The target was a lumazine-binding domain protein.

Target sequence: MLKRWIYALAATLLLTGCGGPNNTPEGIAEAFLQAAYGNDVDALFEYIDVPEGTGDEEVALVRGKLSAQLARTEKYTESQGGLDRIEVQAPTLSNDDSQARIEAIVHFNNSDAKPKTERLRLNKVDGDWKIKI

Starting nanobody, numbered sequentially along the chain: EVQLVESGGGLVQAGGSLRLSCAASGFFAGFGNVYWYRQAPGKQRVVVASILNDGSIDYSNSVKGRFTISRDNAKNTVYLQMNSLKPEDTAVYYCARRLNPSPNAQAHWGQGTQVTVSS

Modelled complex:
Amino acid sequence: MLKRWIYALAATLLLTGCGGPNNTPEGIAEAFLQAAYGNDVDALFEYIDVPEGTGDEEVALVRGKLSAQLARTEKYTESQGGLDRIEVQAPTLSNDDSQARIEAIVHFNNSDAKPKTERLRLNKVDGDWKIKI
Amino acid sequence: EVQLVESGGGLVQAGGSLRLSCAASGFFAGFGNVYWYRQAPGKQRVVVASILNDGSIDYSNSVKGRFTISRDNAKNTVYLQMNSLKPEDTAVYYCARRLNPSPNAQAHWGQGTQVTVSS
């Protein structure tokens, strides 16, 4: 009886394992904002460039501050009826394609809610686009 | 991205006071170690005050006792209260934000605000 539930969960995970976001400024920006507006600090850390040499204690401080900010963002999002969708605009790339600037418009389910514009910078870290903190 | 804007500079007589503001905006505006630097004409930019993420505060010897740094987390703004100003305090004042205290860490800079102290 319990083993059938375990197999069902494993099958569900396999069906949802289509891979992460596209490794582009647009894909990473969307995934970052989905995590941020969904109050998922663990997922959000997958998309952030943590500067080399940052110690464990400093990472913990940043995580704590970020968690507090995501909680405020969640409260605001709920007051607007919840997250509808994230509309990512075309990025501006640096000359060597190693940095990007991107704007995204966050839409909320309450049709009277004003969309929110988020401005992000990204850099390439070992071939992967990451959000610059 | 974090953007920093300094304000509050100007012309003041010796012995006077000014309060500088460093307002941060952007998704990560509430993060970072914040430093006030100043650059006098023909000189290198030097740190005069800092407030770290953990709340630690430090001052250079040249301003200790006269300048006070503070942070308003609700406004994402760092202030530098400058009292008992002297002509040698004349400089362009910059705020900077670094994620960690390493001197090689990437920093965000404001555009600077001029402070001129007349005798």
């Amino acid at each position: 009886m319990l083993k059938r539930w375990i197999y069902a969960l494993a099958a569900t995970l396999l069906l949802t394992g289509c891979g992460g976001p596209n490794n582009t400024p647009e894909g990473i920006a969307e995934a970052f904002l989905q995590a941020a507006y969904g109050n998922d600090v663990d997922a959000l850390f997958e998309y952030i460039d943590v500067p080399e040499g940052t110690g464990d204690e400093e990472v913990a401080l940043v995580r704590g501050k970020l968690s507090a900010q995501l909680a405020r963002t969640e409260k605001y999002t709920e007051s607007q009826g919840g997250l509808d969708r994230i509309e990512v605009q075309a990025p501006t790339l640096s000359n060597d394609d190693s940095q990007a600037r991107i704007e995204a418009i966050v839409h909320f389910n309450n049709s009277d809610a004003k969309p929110k514009t988020e401005r992000l910078r990204l850099n390439k870290v070992d071939g992967d686009w990451k959000i610059k903190i | 991205e974090v953007q920093l804007v300094e304000s509050g500079g100007g012309l003041v007589q010796a012995g006077g006071s000014l309060r500088l503001s460093c307002a941060a905006s952007g998704f990560f505006a509430g993060f970072g170690n914040v430093y006030w630097y100043r650059q006098a004409p023909g000189k290198q930019r030097v740190v005069v005050a800092s407030i770290l993420n953990d709340g630690s505060i430090d001052y250079s010897n040249s301003v200790k006792g006269r300048f006070t740094i503070s942070r308003d987390n609700a406004k994402n703004t760092v202030y530098l209260q400058m009292n008992s100003l002297k002509p040698e305090d004349t400089a362009v004042y910059y705020c900077a934000r670094r994620l960690n205290p390493s001197p090689n860490a990437q920093a965000h800079w404001g555009q600077g605000t001029q402070v001129t102290v007349s005798s």

Nothing was measured in the laboratory: structures and outcomes alike were computed predictions.

## Mutant 1

The starting nanobody, the first parent, received two CDR1 changes: Phe27 to Tyr and Phe31 to Gln. Phe27 had rested against target Phe32 and Ala36, and Phe31 against target Lys65 and Leu66. With both in place, predicted engagement was worse than the parent's. No reliable binding arrangement emerged, and neither change could be blamed alone.

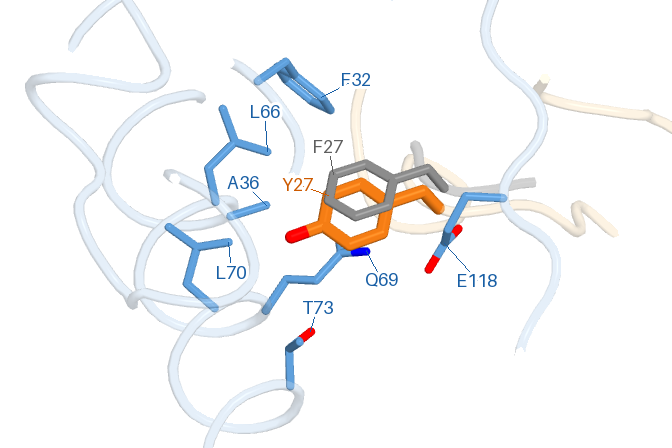
Phe27 to Tyr near target Phe32, Ala36 and Gln69, with the old side chain gray, the new one orange and target residues blue. Only one of the repeated predictions is pictured each time, with dashes for its possible hydrogen bonds; only those that persist from model to model count as bonds in the text.

## Mutant 2

Binder Phe28 was changed to Met and Arg97 to Leu. Phe28 had nestled among target Phe32, Leu66, Ile131 and Ile133, while Arg97, in CDR3, grazed target Ile133. Following these changes, the binder was expected to bind less tightly. It could not be placed with confidence, so contacts offered no explanation.

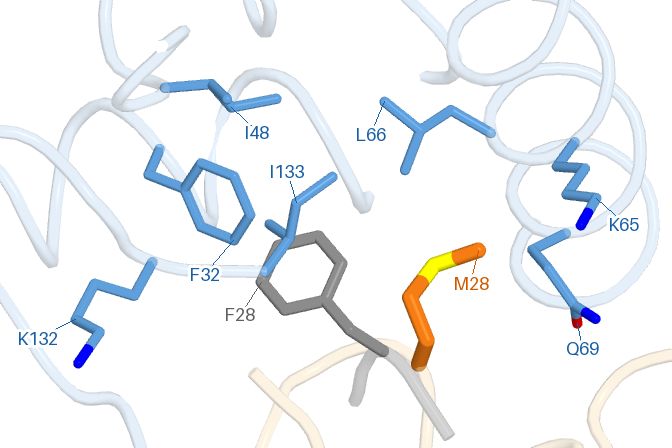
Phe28 to Met near target Phe32, Leu66 and Ile133.

## Mutant 3

In CDR3, Gln106 to Tyr replaced a residue hydrogen-bonded to target Lys132. The binder ended up binding about as well as before in the prediction, and the parent was kept. Tyrosine lay against the same lysine, perhaps trading the hydrogen bond for packing of similar worth.

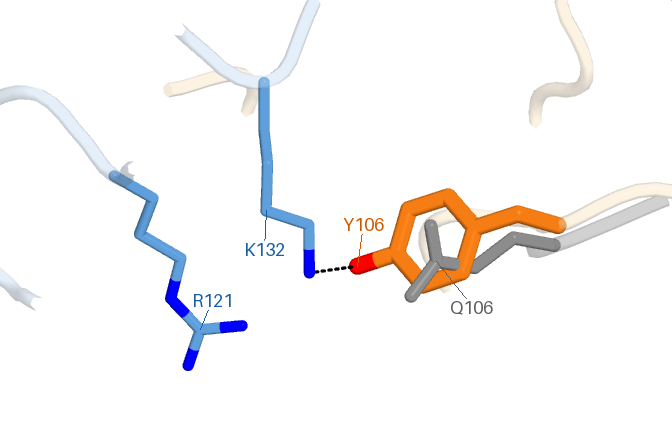
Gln106 to Tyr beside target Arg121 and Lys132.

## Mutant 4

Gly30 to Arg in CDR1 was paired with Asn100 to Ile in CDR3. The glycine backbone had hydrogen-bonded to target Lys65, and the asparagine had skimmed target Pro51, Thr54 and Glu58. The computed result was a loss of binding relative to the parent. Without a dependable structure, the cause remained unresolved.

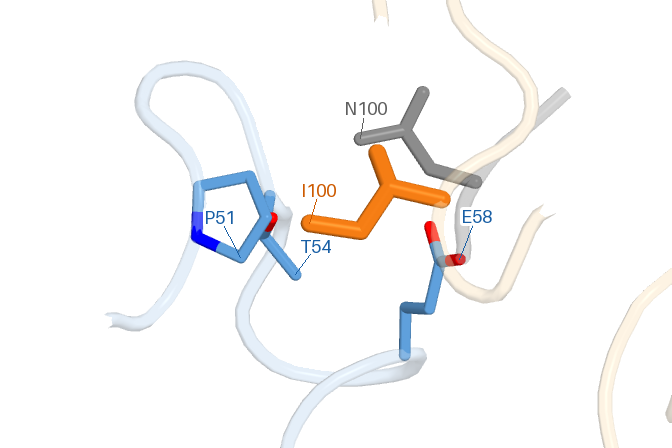
Asn100 to Ile, overlaid on the parent's pose, near target Pro51, Thr54 and Glu58.

## Mutant 5

Binder Asn100, with its glancing contacts, was changed to Phe. This mutant's predicted engagement intensified greatly, and it became the parent. The ring packed against target Val50, Pro51, Thr54, Val59 and Val62, and the binder shifted, losing the bond from its Gly30 to target Lys65. A large aromatic side chain probably buried this mostly nonpolar patch of loop and helix as a small amide could not.

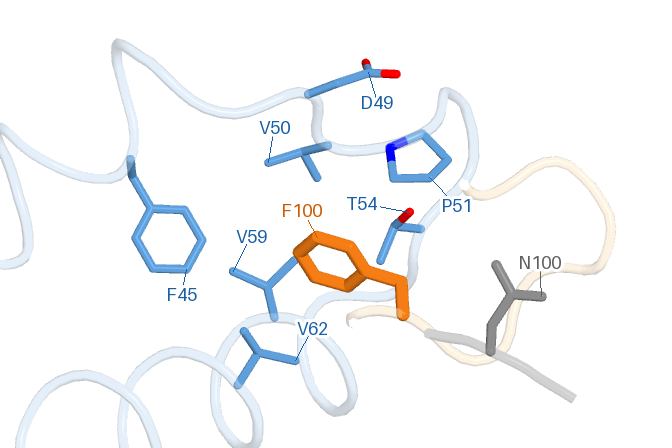
Asn100 to Phe among target Val50, Pro51, Thr54, Val59 and Val62.

## Mutant 6

In CDR2, Asn53 to Trp enlarged a residue touching target Leu61. With tryptophan in place, modelled engagement was worse than the parent's. The indole reached target Lys65 as well, but binder Phe28 lost contact with target Leu44, suggesting that the bulk disturbed packing elsewhere.

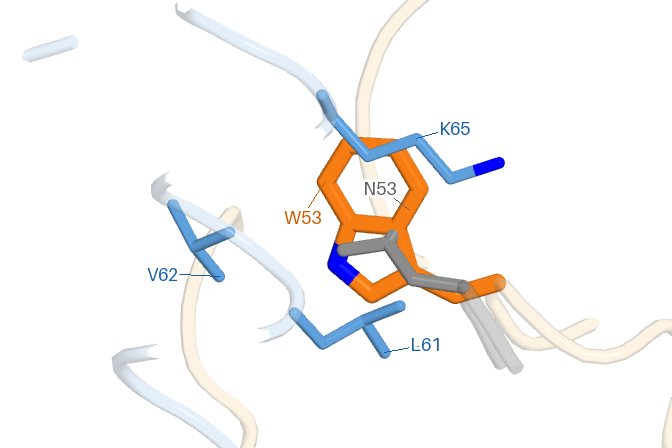
Asn53 to Trp beside target Leu61, Val62 and Lys65.

## Mutant 7

CDR3 received Ala105 to Leu and His108 to Gln. The alanine had brushed target Pro51, and the histidine had leaned on target Lys132 and Ile133. Following these changes, the binder was predicted to bind far less tightly. Its Leu105 added no packing, its Gln108 held no steady contact, and its Gln106 lost a hydrogen bond to target Asn123. Losing the histidine ring was a plausible cause, although neither change was tested alone.

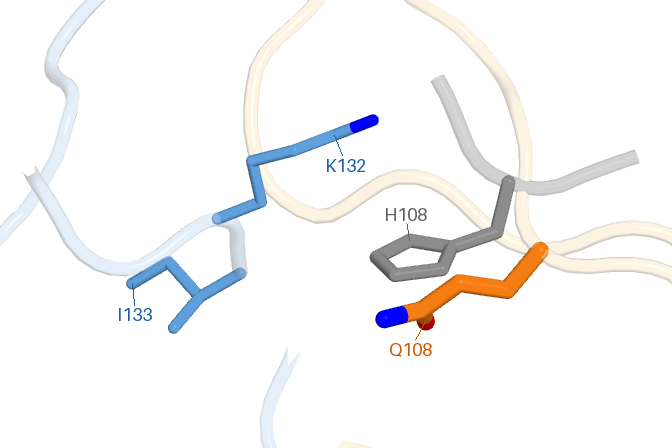
His108 to Gln beside target Lys132 and Ile133.

## Mutant 8

Binder Phe28 was changed to Pro, removing a ring that touched target Phe32, Leu44, Leu66, Gln69, Leu70 and Ile133. The binder ended up with far worse predicted binding. It adopted a different pose, with the proline against target Glu26, Glu30 and Val88. Proline probably could not fill the hydrophobic site, and may also have distorted CDR1.

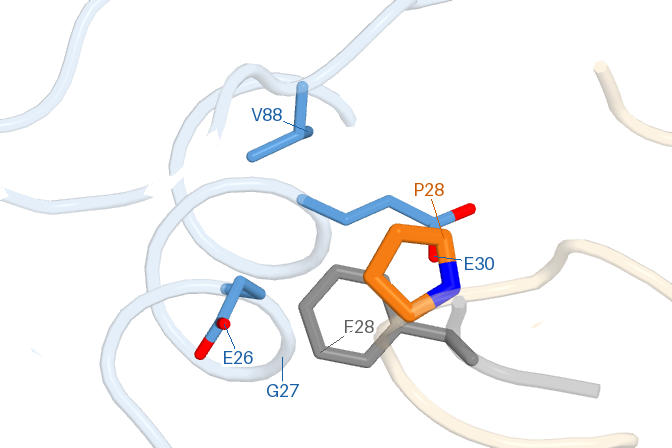
Phe28 to Pro, with the parent overlaid on the new pose, near target Glu26, Glu30 and Val88.

## Mutant 9

The binder changes were Phe27 to His and Asn53 to Leu. The phenylalanine had contacted target Ala36, Tyr37, Thr73 and Glu118, and the asparagine target Leu61. The computed result was a gain in binding, and this mutant became the parent. Histidine packed against target Tyr37 and Gln69 and hydrogen-bonded to Thr73 and Glu118, while leucine covered target Leu61, Val62 and Lys65. Either the polar bonds or the broader packing could have helped.

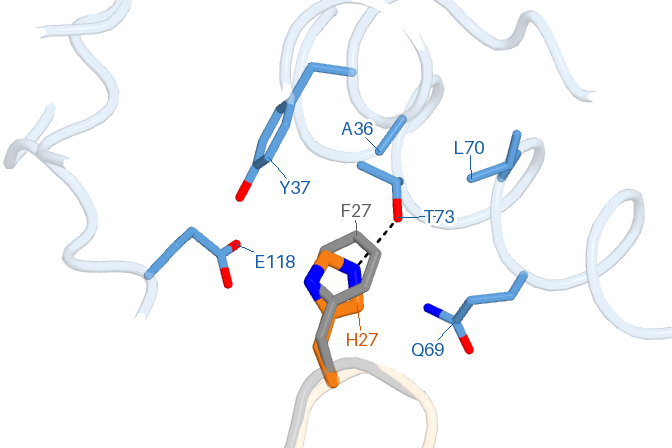
Phe27 to His among target Tyr37, Gln69, Thr73 and Glu118.

## Mutant 10

Phe31 to Ile in CDR1 accompanied Ala107 to Asp in CDR3. The ring had lain against target Lys65 and Leu66, and the alanine backbone had hydrogen-bonded to target Lys132. Predicted engagement remained about steady, so the parent stayed. Isoleucine kept the ring's partners, whereas aspartate lost the bond and only grazed target Arg121 and Lys132. Opposing effects might have cancelled.

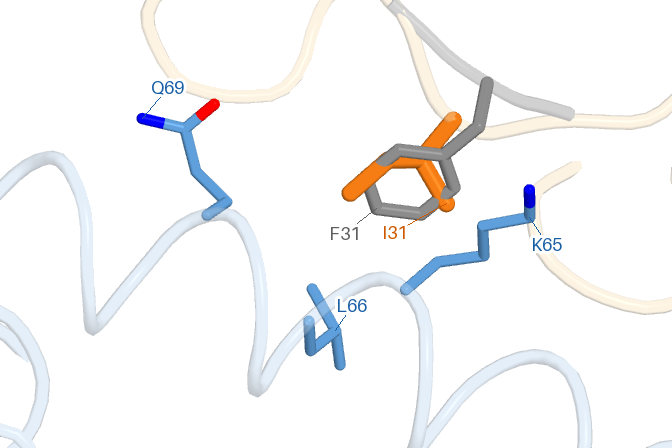
Phe31 to Ile beside target Lys65, Leu66 and Gln69.

## Mutant 11

Binder Ala107, bonded through its backbone to target Lys132, was changed to Leu. With leucine in place, the target was engaged far worse in the prediction. The residue lost steady contact, and binder His27 lost its hydrogen bond to target Thr73. A larger side chain probably kept the backbone from approaching closely.

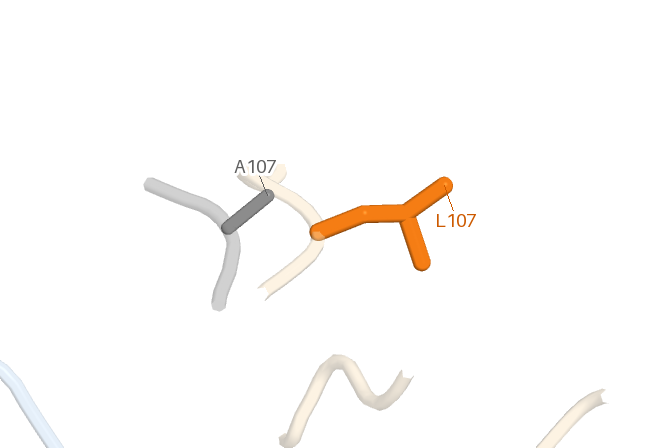
Ala107 to Leu, with no target residue near enough to draw.

## Mutant 12

Phe28 to Met and Phe100 to Ile removed two binder rings, seated around target Phe32 and Pro51 respectively. Following these changes, binding was expected to be much weaker. No trustworthy pose was found. Hydrophobicity without aromatic shape may have been insufficient at one or both sites.

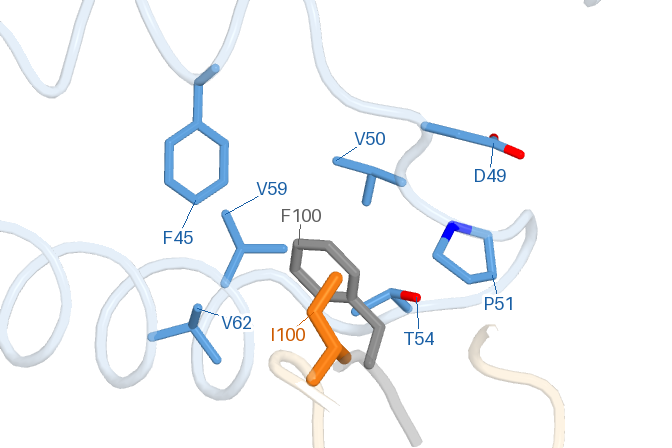
Phe100 to Ile near target Val50, Pro51, Val59 and Val62.

## Mutant 13

Leu53 to Asn restored the original binder residue where leucine had covered target Leu61, Val62 and Lys65. Predicted binding ended up about as good as before, and leucine was retained. Asparagine touched only target Leu61, so the extra packing apparently mattered little, and binder His27 probably explained the gain in mutant 9.

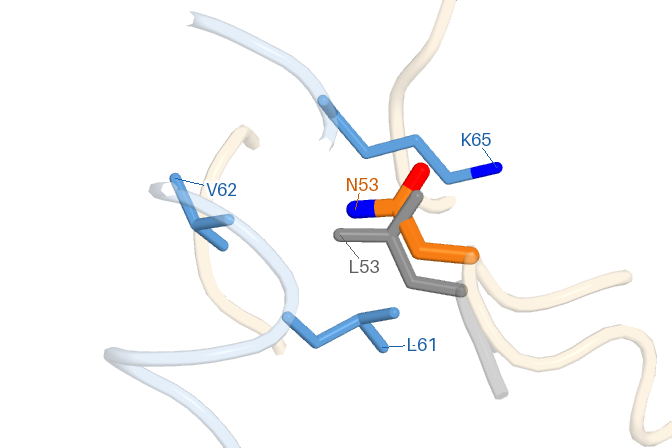
Leu53 to Asn beside target Leu61, Val62 and Lys65.

## Mutant 14

Binder Leu53, on that same stretch of target helix, was next changed to Ile. The computed result was parity with the parent, which was kept. Isoleucine preserved the contacts, suggesting that side-chain branching was unimportant here.

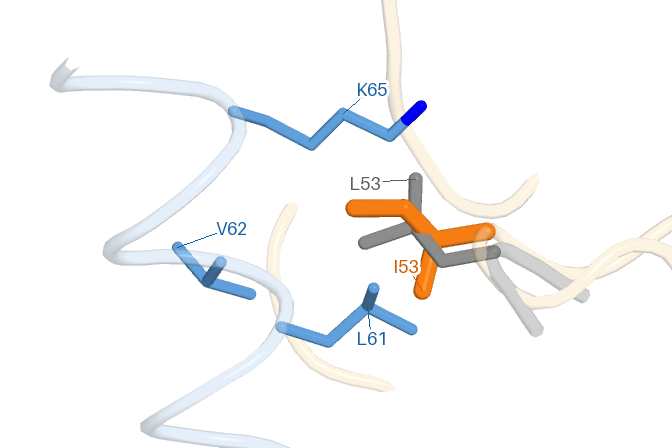
Leu53 to Ile beside target Leu61, Val62 and Lys65.

## Mutant 15

In CDR3, Leu99 to Thr altered a residue lying against target Val62 and Ile133. Predicted engagement faded sharply. Threonine kept both partners and hydrogen-bonded to the target Ile133 backbone, but binder Arg97 lost its own bond to that backbone, and binder Ala107 its bond to target Lys132. The smaller, polar residue may have unsettled the loop.

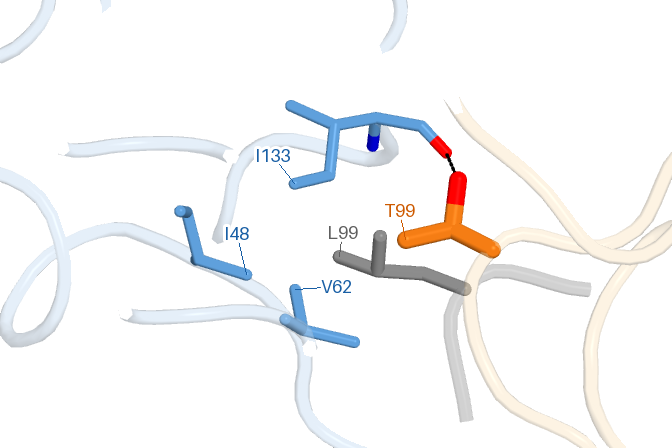
Leu99 to Thr near target Ile48, Val62 and Ile133.

## Mutant 16

Binder Leu99 was changed to Phe and Ala107 to Val, at the contacts with target Val62 and Ile133 and with target Lys132, respectively. With both in place, modelled engagement was far worse than the parent's. The ring additionally reached target Leu66, but valine made no lasting contact, and binder His27 and Arg97 lost hydrogen bonds. Crowding at either position was plausible.

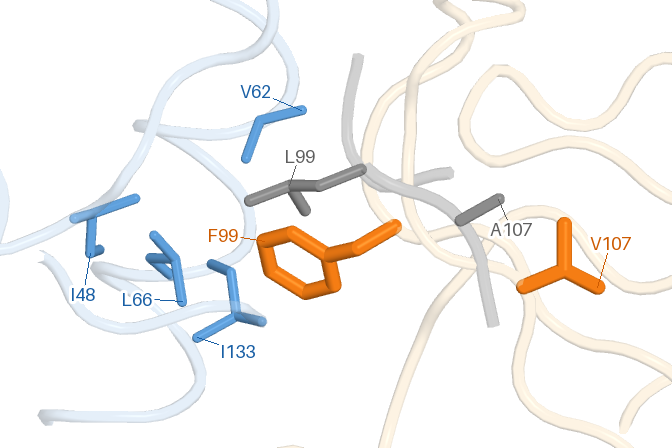
Leu99 to Phe and Ala107 to Val, with target Ile48, Val62, Leu66 and Ile133.

## Mutant 17

Phe28 to Gly removed the binder side chain lodged among target Phe32, Leu66, Gln69, Leu70 and Ile133. Following this change, the binder was predicted to bind far less tightly. Its placement became uncertain, consistent with the loss of a hydrophobic anchor.

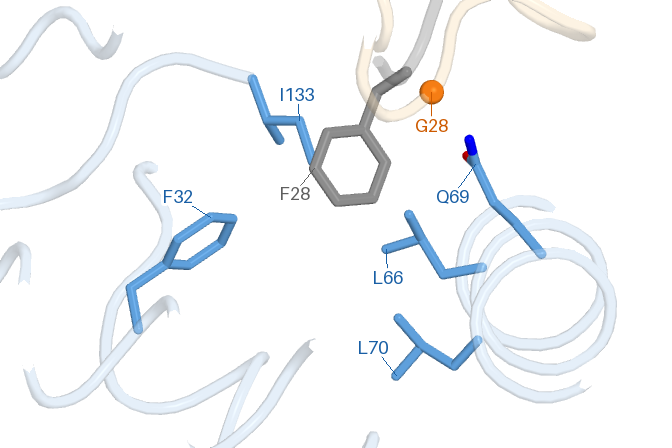
Phe28 to Gly near target Phe32, Leu66, Leu70 and Ile133.

## Mutant 18

Binder Phe31, against target Lys65 and Leu66, was changed to Ile alone. The mutant ended up with better predicted binding and replaced the parent. Isoleucine kept the same partners, and binder His27 gained packing against target Thr73, so the smaller residue may have let CDR1 settle. By comparison, Ala107 to Asp had probably masked this benefit in mutant 10.

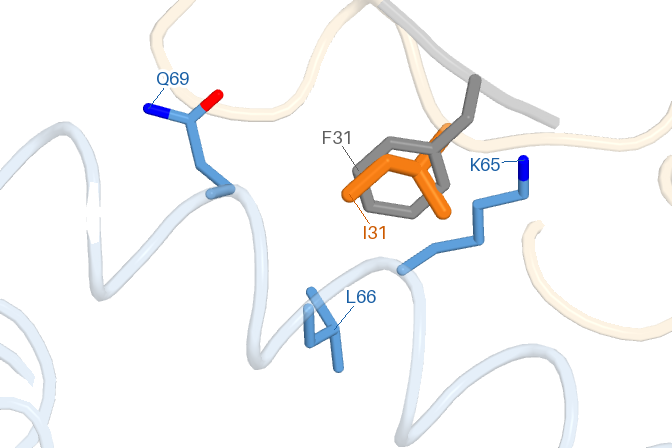
Phe31 to Ile near target Lys65, Leu66 and Gln69.

## The resulting design

The best design, mutant 18, carried Phe27 to His, Phe31 to Ile, Asn53 to Leu and Asn100 to Phe. Its interface was confidently modelled, and its predicted binding was far better than the starting nanobody's.

Final sequence: EVQLVESGGGLVQAGGSLRLSCAASGHFAGIGNVYWYRQAPGKQRVVVASILLDGSIDYSNSVKGRFTISRDNAKNTVYLQMNSLKPEDTAVYYCARRLFPSPNAQAHWGQGTQVTVSS

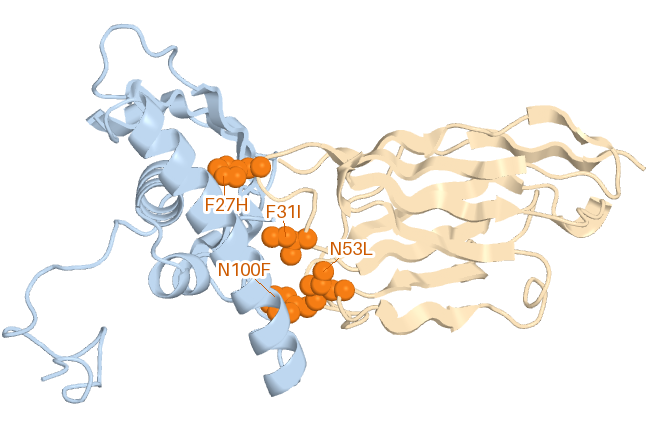
The final complex, with the target pale blue, the binder pale orange and the changed side chains as orange spheres.

The predictions favored two aromatic anchors on the binder: Phe28 against target Phe32, Leu66, Leu70 and Ile133, and Phe100 across target Val50, Pro51, Thr54, Val59 and Val62. Around them, they favored a hydrogen-bonding histidine at binder position 27 and medium-sized aliphatic residues, Ile31 and Leu99. Binder Ala107 was best left small, with its backbone bonded to target Lys132, and binder His108 appeared worth keeping, though it was never changed alone.

Binder position 53 accepted Asn, Leu or Ile, and position 106 tolerated Tyr in the starting design. The predictions argued against Pro or Gly at binder position 28, Trp at 53, Thr at 99 and larger side chains at 107.